The target is a transcriptional repressor from Alcaligenaceae.

Here is its sequence: MSAHRKLTANQQRVLEALRQGPGALSAYALLERAGFSGPSQVYRALDKLMGLGLVRRLESLNAYICCSGSGACRPTAFAICDCCGHIDEMVDGPLAQCLQCMANHLDFKLDRAVVEVHGRCSACAAPGSPGHD

And here is our starting design, a 92-residue minibinder: GLSREDAEMLRFMYDFLLRLMRHLPPEEAERIRERLKAARGRNQREVYLEIFREIKENAAGRLLRGEIEDIDMFLKWLEEDFFEGSRRRRNQ

Co-folded model of the target and the binder:
Amino acid sequence: MSAHRKLTANQQRVLEALRQGPGALSAYALLERAGFSGPSQVYRALDKLMGLGLVRRLESLNAYICCSGSGACRPTAFAICDCCGHIDEMVDGPLAQCLQCMANHLDFKLDRAVVEVHGRCSACAAPGSPGHD
Amino acid sequence: GLSREDAEMLRFMYDFLLRLMRHLPPEEAERIRERLKAARGRNQREVYLEIFREIKENAAGRLLRGEIEDIDMFLKWLEEDFFEGSRRRRNQ
């Protein structure tokens, strides 16, 4: 795991902001929370961090999240609670195995995949909670 | 004439706009592409301002919260920080 060895100060600031937040953050939220002077610094850091596999963009939110740090180019699924924003990363699950098998059948080298599912977490699905129903 | 930072921001805005246009009617997306192509090398600031303002006004119900936030961030940068060339002559 050499990713930490090569991180700039700006890249570290982005990672710290993502780890402290209650889920995924947009580039705007990163600009505000990490105290960058301009948007180009945020996007440049995000581009590099995504290239290193440490950060992923969630298309359904237009926002970014830290990866749990498997470091390998493995398929990953995210379960997103639409009520509270909690996100669970499902690494090495049955879906990842299925995607890898399908890629092997096609003789396709799978470098990366992201699956985004939306729903309600157990807390928000509980009767009487704001997220129920 | 663009600074390297300004050129990078224009690229980031363009990439973002391409992703955003996937949620727009095809006719609207095509008009945006033509406007950007016609503005290449001139008046890009005003064209991006117009495009983002129009998208926000006309398509807000189809935009994600994170997309609206990024549009607002780009609009602020375009309004306050991007001055096609003139600032570079006097900013020293």

All the structures and outcomes come from computation, and none from experiment.

We begin with R11→H, in the binder's first helix, and the prediction is essentially no change in affinity. The arginine only grazes the target's D47, and the histidine makes no lasting contact, so there seems to be little at stake. The starting design remains our baseline, the design we build on until something improves on it.

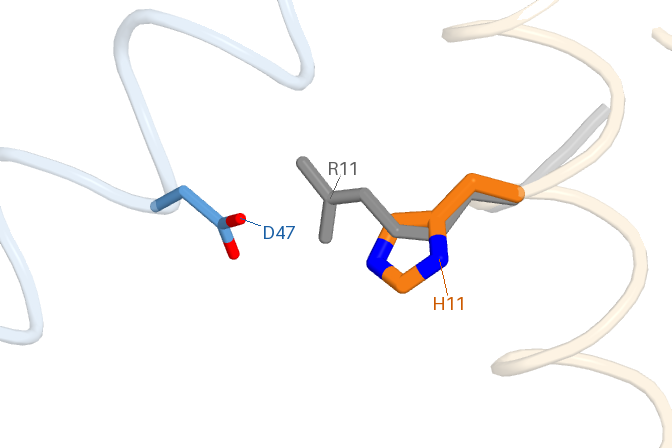
Here is R11→H beside the target's D47, with the old side chain in gray, the new one in orange and the target in blue. In every panel, a dashed line is a polar contact in that particular model; the text goes by what most predictions agree on, which may be fewer bonds.

The G41→P variant's predicted affinity increases. This position lies in a binder loop, and neither residue keeps any contact with the target, so the interface doesn't explain the gain. Proline may help by stiffening the loop. We carry it forward in the baseline.

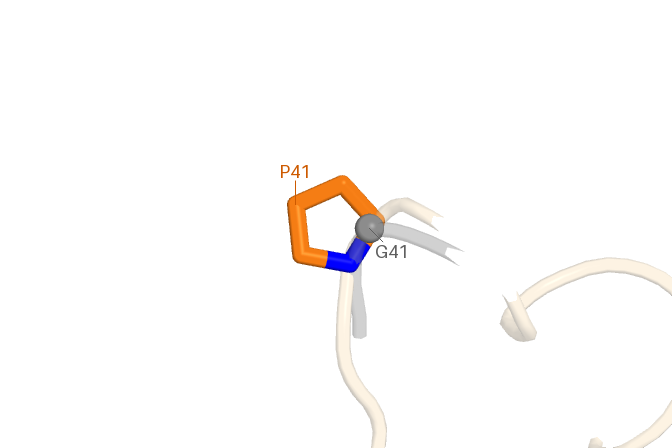
This is G41→P, with no target residue near enough to draw.

Against that baseline, E69→A in the fourth helix is predicted to give a poorer binder. The glutamate hydrogen-bonds to the target's S26 and rests against its Y28. Alanine still reaches Y28 but cannot make the hydrogen bond, which probably accounts for the loss, even though the binder's F12 picks up a contact with the target's R44. We keep the glutamate.

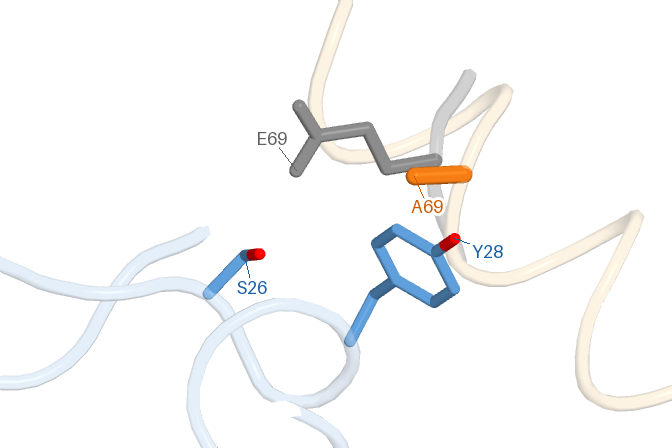
E69→A is shown with the target's S26 and Y28.

Now R19→E, in the first helix: a large loss in predicted affinity. The arginine lies against the target's R57, positive beside positive, so reversing the charge looks attractive. Glutamate does form a salt bridge with R57, but it also lands near the target's negative E59. On a patch carrying both charges, we seem to have traded one repulsion for a costlier one. The arginine stays.

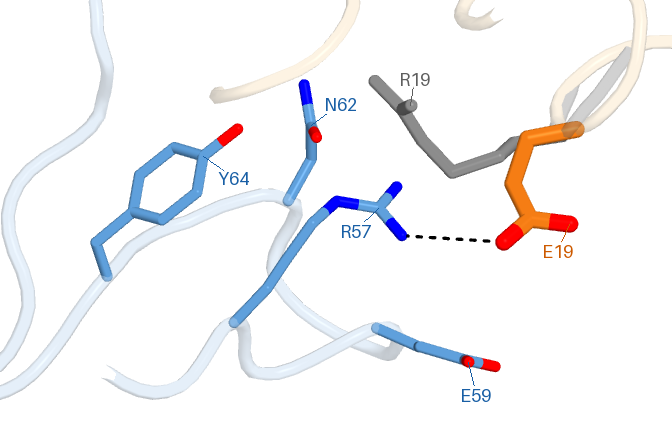
R19→E appears with the target's R57, E59, N62 and Y64.

With R19→W and M73→F together, computed affinity falls sharply. In the baseline, the binder's R19 leans on the target's R57, while M73, on the binder's fourth helix, nestles among the target's A27, Y28, L31, P39 and Y43. The variant cannot be placed reliably on the target, so we have no new contacts to read. Either ring might be too bulky, but this pair can't tell us which, and we keep neither.

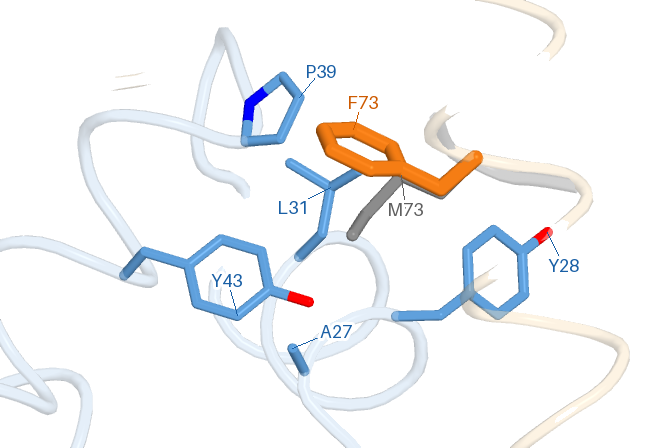
M73→F is laid onto the baseline's pose, among the target's A27, Y28, L31, P39 and Y43.

Pairing F12→R in the first helix with F74→L in the fourth is predicted to leave binding about the same. Both phenylalanines touch the target's Y43. The new arginine keeps that contact and adds a salt bridge to the target's D47, while the leucine hardly reaches Y43. Elsewhere, the binder's M9 gains contact with that tyrosine, its D70 loses a hydrogen bond to it, and its L64 comes off the target's S60. Gains and losses may be cancelling, and the baseline stands.

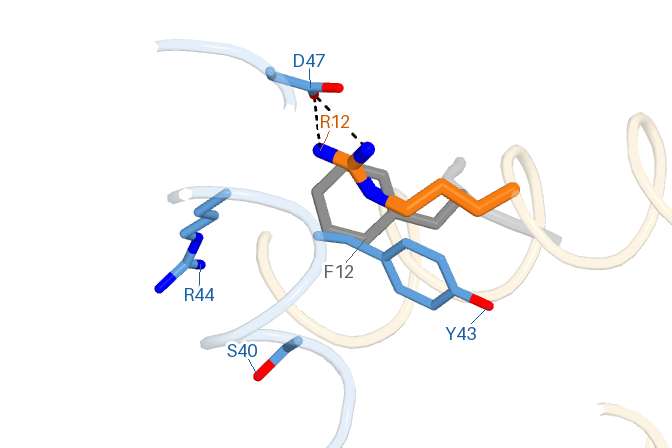
Here is F12→R with the target's S40, Y43, R44 and D47.

For M9→K, in the first helix, the calculation gives a loss in affinity. Methionine lies across the target's P39 and S40, whereas lysine only brushes S40. The binder's E5 also loses its hydrogen bond to that serine, and new contacts from the binder's F12 and W77 don't make up the difference. A charged tip is probably a poor substitute for a greasy side chain against proline, so we retain methionine.

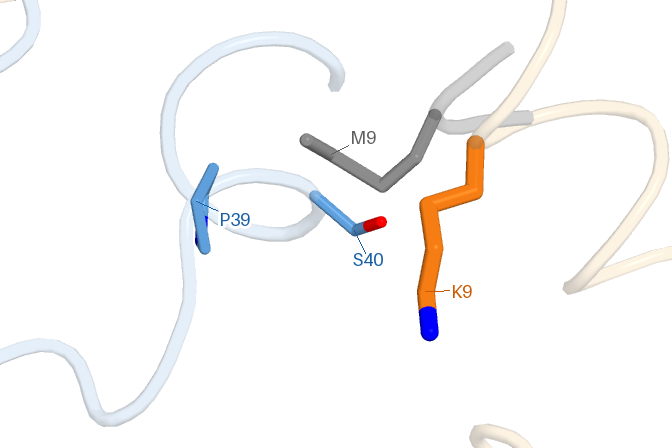
M9→K is drawn beside the target's P39 and S40.

The E8→R variant's predicted affinity decreases. This glutamate, also on the first helix, forms a salt bridge with the target's R44. Arginine still touches R44, but now two positive charges sit together. Turning an attraction into a repulsion is the likely cost, and we leave the swap behind.

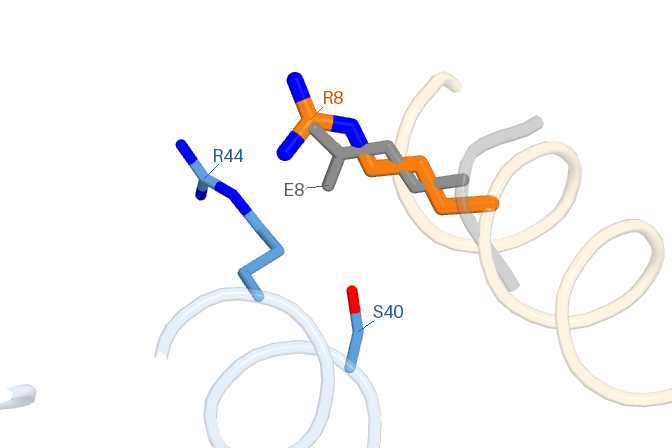
This view shows E8→R and the target's R44.

Against the baseline, E69→P is predicted to make a far poorer binder. Where glutamate engages the target's S26 and Y28, the proline variant has no dependable bound arrangement. Proline cannot offer the side-chain hydrogen bond, and its ring may also distort this part of the fourth helix, which would explain why it fares worse than alanine. We drop it.

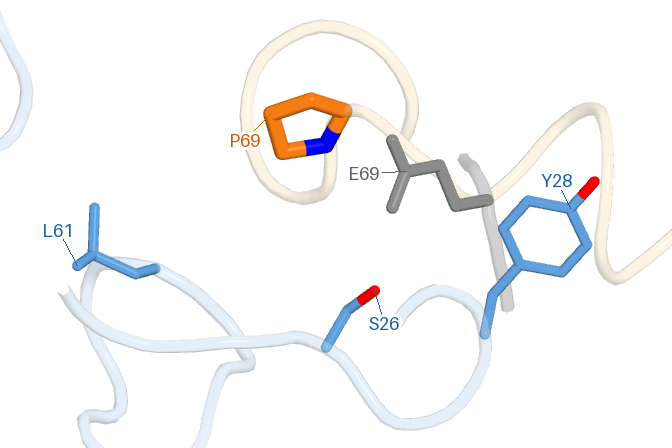
E69→P is overlaid on the baseline's pose, near the target's S26, Y28 and L61.

Next, F74→L on its own: a gain in predicted affinity. Leucine sits against the target's Y43, as phenylalanine does. Around it, the binder's M9 now reaches that tyrosine and its F12 reaches the target's R44 and D47, although the binder's D70 gives up its hydrogen bond to the tyrosine. The smaller side chain may let the first helix settle closer. This also suggests that F12→R offsets the benefit in the earlier pair, despite its salt bridge. F74→L joins G41→P in the baseline.

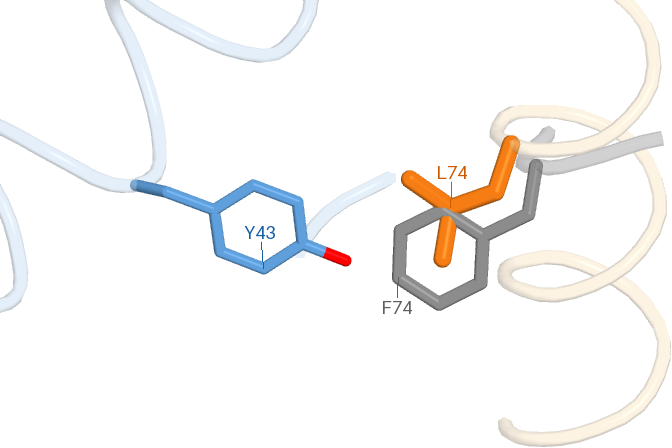
F74→L is shown next to the target's Y43.

When M9→Y and F12→L come together, modelled affinity drops steeply. In the baseline these first-helix residues cover a continuous stretch of target helix, with methionine on P39, S40 and Y43, and phenylalanine on Y43, R44 and D47. The variant yields no trustworthy complex. Enlarging one side chain while shrinking the other may spoil the fit, though we can't blame either alone. Both are discarded.

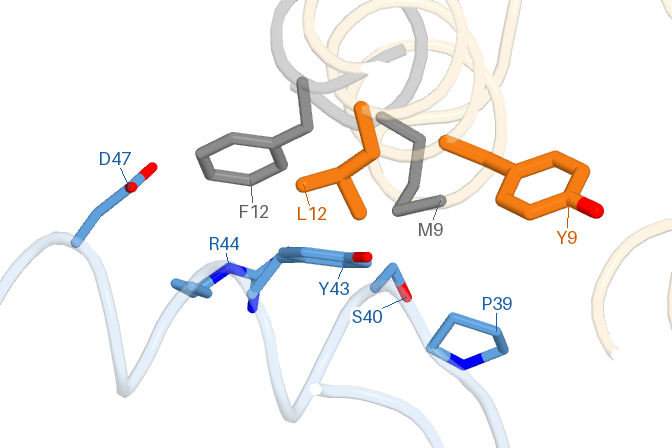
M9→Y and F12→L appear with the target's P39, S40, Y43, R44 and D47.

The swap R4→E is expected to leave binding much as it is. Near the start of the first helix, neither side chain holds a steady contact with the target, which is presumably why even a charge reversal matters so little. The baseline doesn't move.

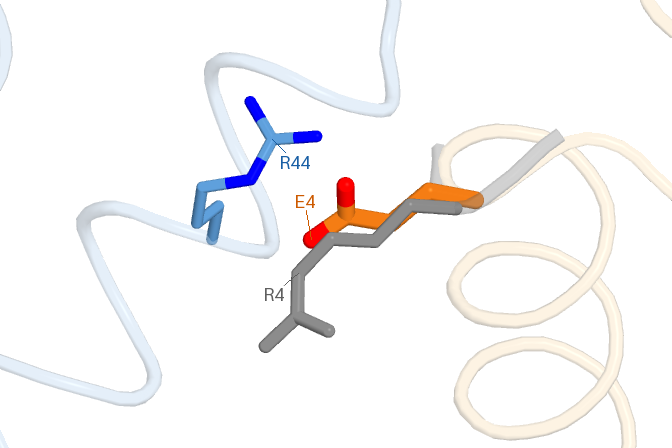
Here is R4→E, with the target's R44.

For R19→F, the prediction is a large loss in affinity. We remove the arginine that lies along the target's R57, and the binder no longer finds a convincing position. Aromatic rings can stack well on arginine, but a rigid, uncharged ring seems ill suited to this charged patch. With no second swap involved, the loss belongs to position 19, and we keep arginine.

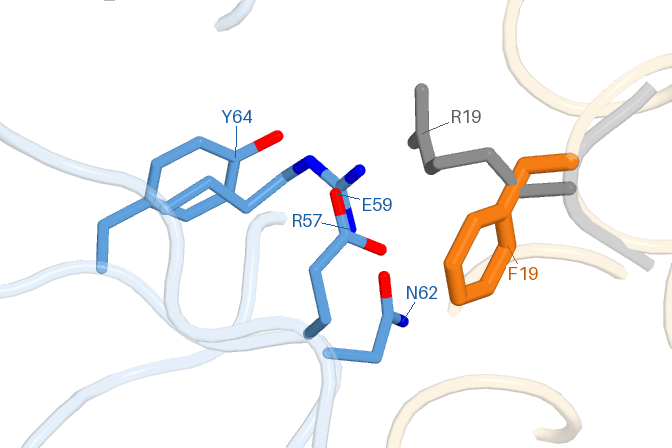
R19→F is placed on the baseline's pose, with the target's R57, E59, N62 and Y64.

The M73→E variant's computed affinity decreases greatly. Methionine fills the largely nonpolar pocket formed by the target's A27, Y28, L31, P39 and Y43, and with glutamate there is no reliable complex to inspect. Burying a carboxylate means stripping away its water, and those residues offer no positive charge in return. That is the likely trouble, and methionine stays.

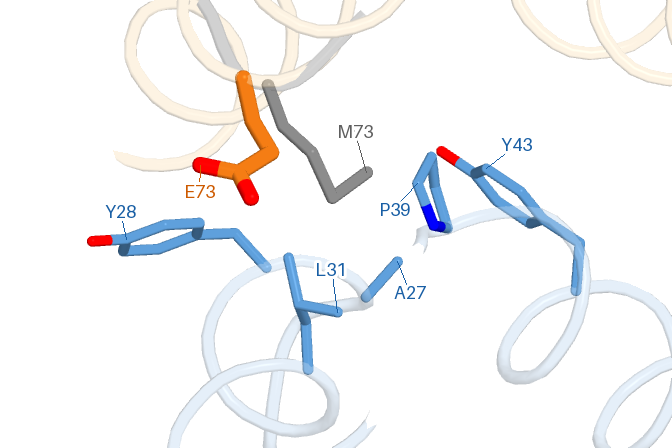
M73→E is superimposed on the baseline's pose, amid the target's A27, Y28, L31, P39 and Y43.

Against the baseline, E5→Q in the first helix is predicted to leave affinity about unchanged. In this baseline the glutamate only skims the target's S40 and R44. Glutamine settles against S40 and hydrogen-bonds to it, but an exposed hydrogen bond competes with water and may be worth little. We don't take the swap forward.

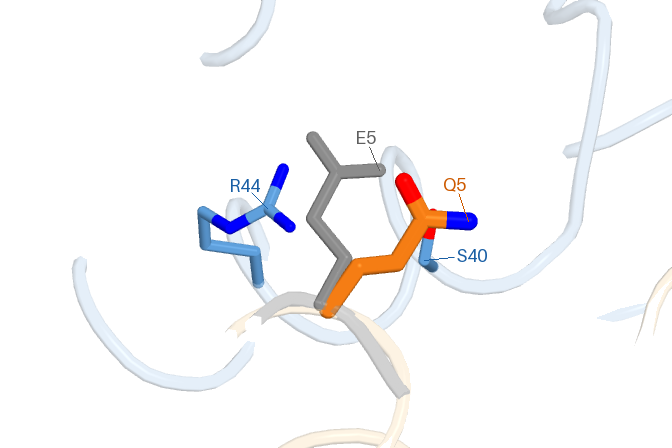
E5→Q is drawn with the target's S40 and R44.

Now R19→M, modelled against the target: a loss in affinity. Methionine keeps the contact with the target's R57 and also touches its E59 and N62. However, hydrogen bonds disappear between the binder's G66 backbone and the target's N62, and between the binder's E69 and the target's S26. Taken with the other swaps here, this suggests that a long, flexible chain is less disruptive than a ring or an acid, and that the positive tip matters too. Arginine remains.

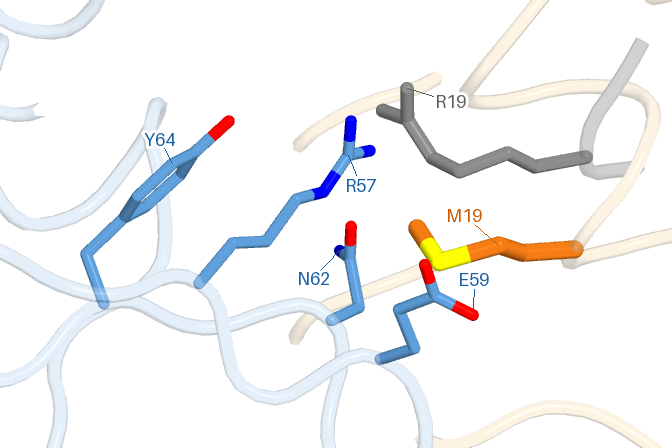
This is R19→M among the target's R57, E59, N62 and Y64.

The D70→L variant's predicted affinity falls a long way. From the fourth helix, aspartate hydrogen-bonds to the target's N62 and to the backbone of its Y28. A leucine side chain can do neither, and the variant's placement becomes uncertain. Covering those polar groups without giving them a partner is probably expensive, so we keep aspartate.

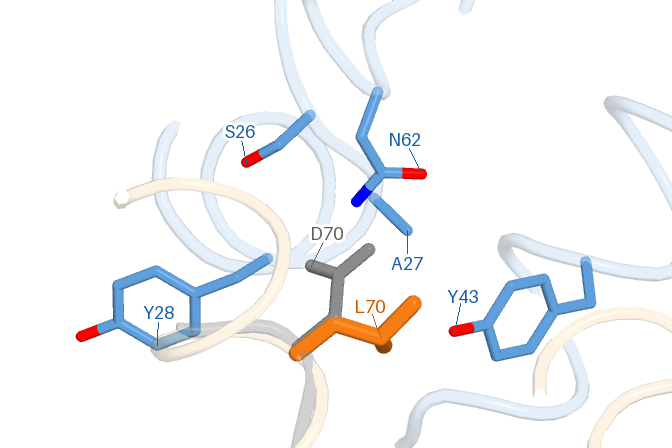
D70→L is laid onto the baseline's pose, beside the target's S26, A27, Y28, Y43 and N62.

With G66→E, we get what is predicted to be a much weaker binder. This glycine, at the start of the fourth helix, comes close enough for its backbone to hydrogen-bond to the target's N62. The variant has no well-defined binding position. There may be no room for a charged side chain, or the backbone may need a shape that glycine adopts more easily. Glycine stays.

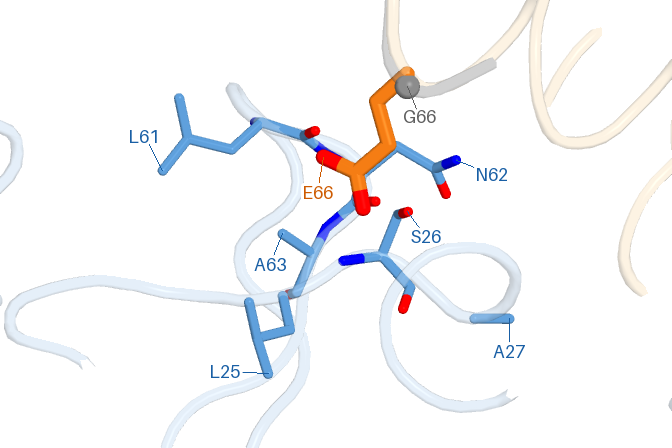
G66→E is set on the baseline's pose, with the target's L25, S26, A27, L61, N62 and A63.

Take L36→A together with L64→V: a gain in computed affinity. Position 36, in the binder's second helix, has no stable target contact before or after. In the binder's loop, leucine 64 touches the target's S60 and L61, while valine touches only L61. Meanwhile, the binder's R22 trades a salt bridge with the target's E59 for a hydrogen bond to that residue's backbone, and the binder's D70 gains contact with the target's A27. The smaller side chains may allow a subtle reseating, but we can't credit either separately. We keep both.

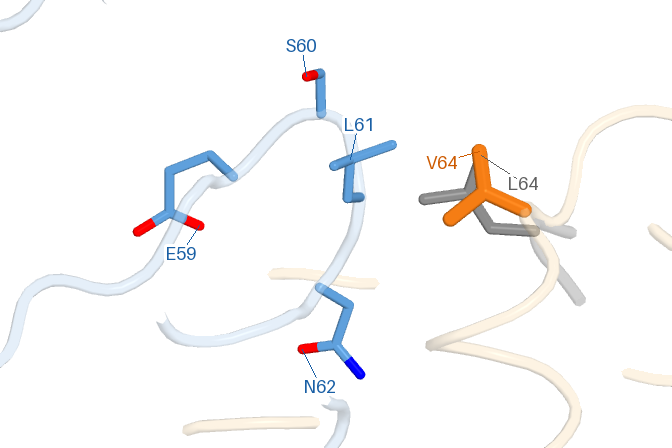
L64→V is shown with the target's E59, S60, L61 and N62.

That gives us the best design overall, carrying L36→A, G41→P, L64→V and F74→L. It is predicted to bind far better than the starting design, and its interface is modelled with confidence.

Here is its sequence: GLSREDAEMLRFMYDFLLRLMRHLPPEEAERIRERAKAARPRNQREVYLEIFREIKENAAGRLVRGEIEDIDMLLKWLEEDFFEGSRRRRNQ

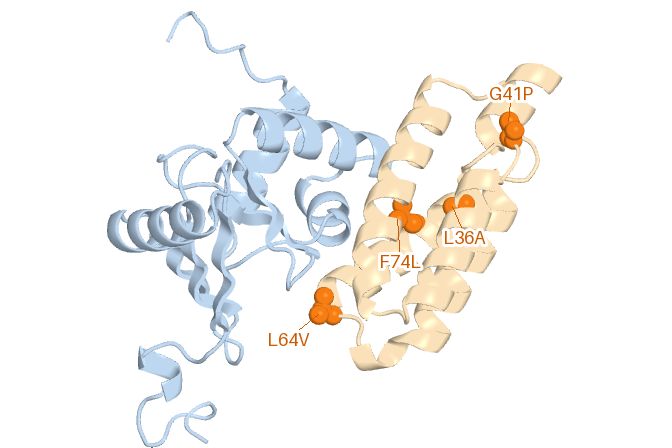
The whole final complex has the target in pale blue and the binder in pale orange, with orange spheres marking the side chains changed from the start.

So what does this target want from a binder? On the binder's fourth helix, the predictions favor a flexible, nonpolar M73 in the pocket between the target's Y28, P39 and Y43. Around it they favor precise polar contacts: the binder's G66 backbone to the target's N62, its E69 to the target's S26, and its D70 to the target's N62 and the backbone of A27 and Y28. Avoid glutamate at binder positions 66 and 73, leucine at 70, and alanine or especially proline at 69.

On the binder's first helix, the predictions favor hydrophobic M9 and F12 against the target helix that carries Y43, and an acidic E8 opposite the target's R44. A positive charge at 8 or 9 is costly. They also favor arginine at 19 over every replacement tried: although it sits beside the target's R57, in the final model it forms a salt bridge with the target's E59. Binder positions 4, 5 and 11 tolerate the swaps tried there.

The predicted gains come from leaving those main contacts in place and adjusting what surrounds them in the binder, with a smaller hydrophobic leucine at 74, a loop proline at 41, and alanine at 36 paired with valine at 64.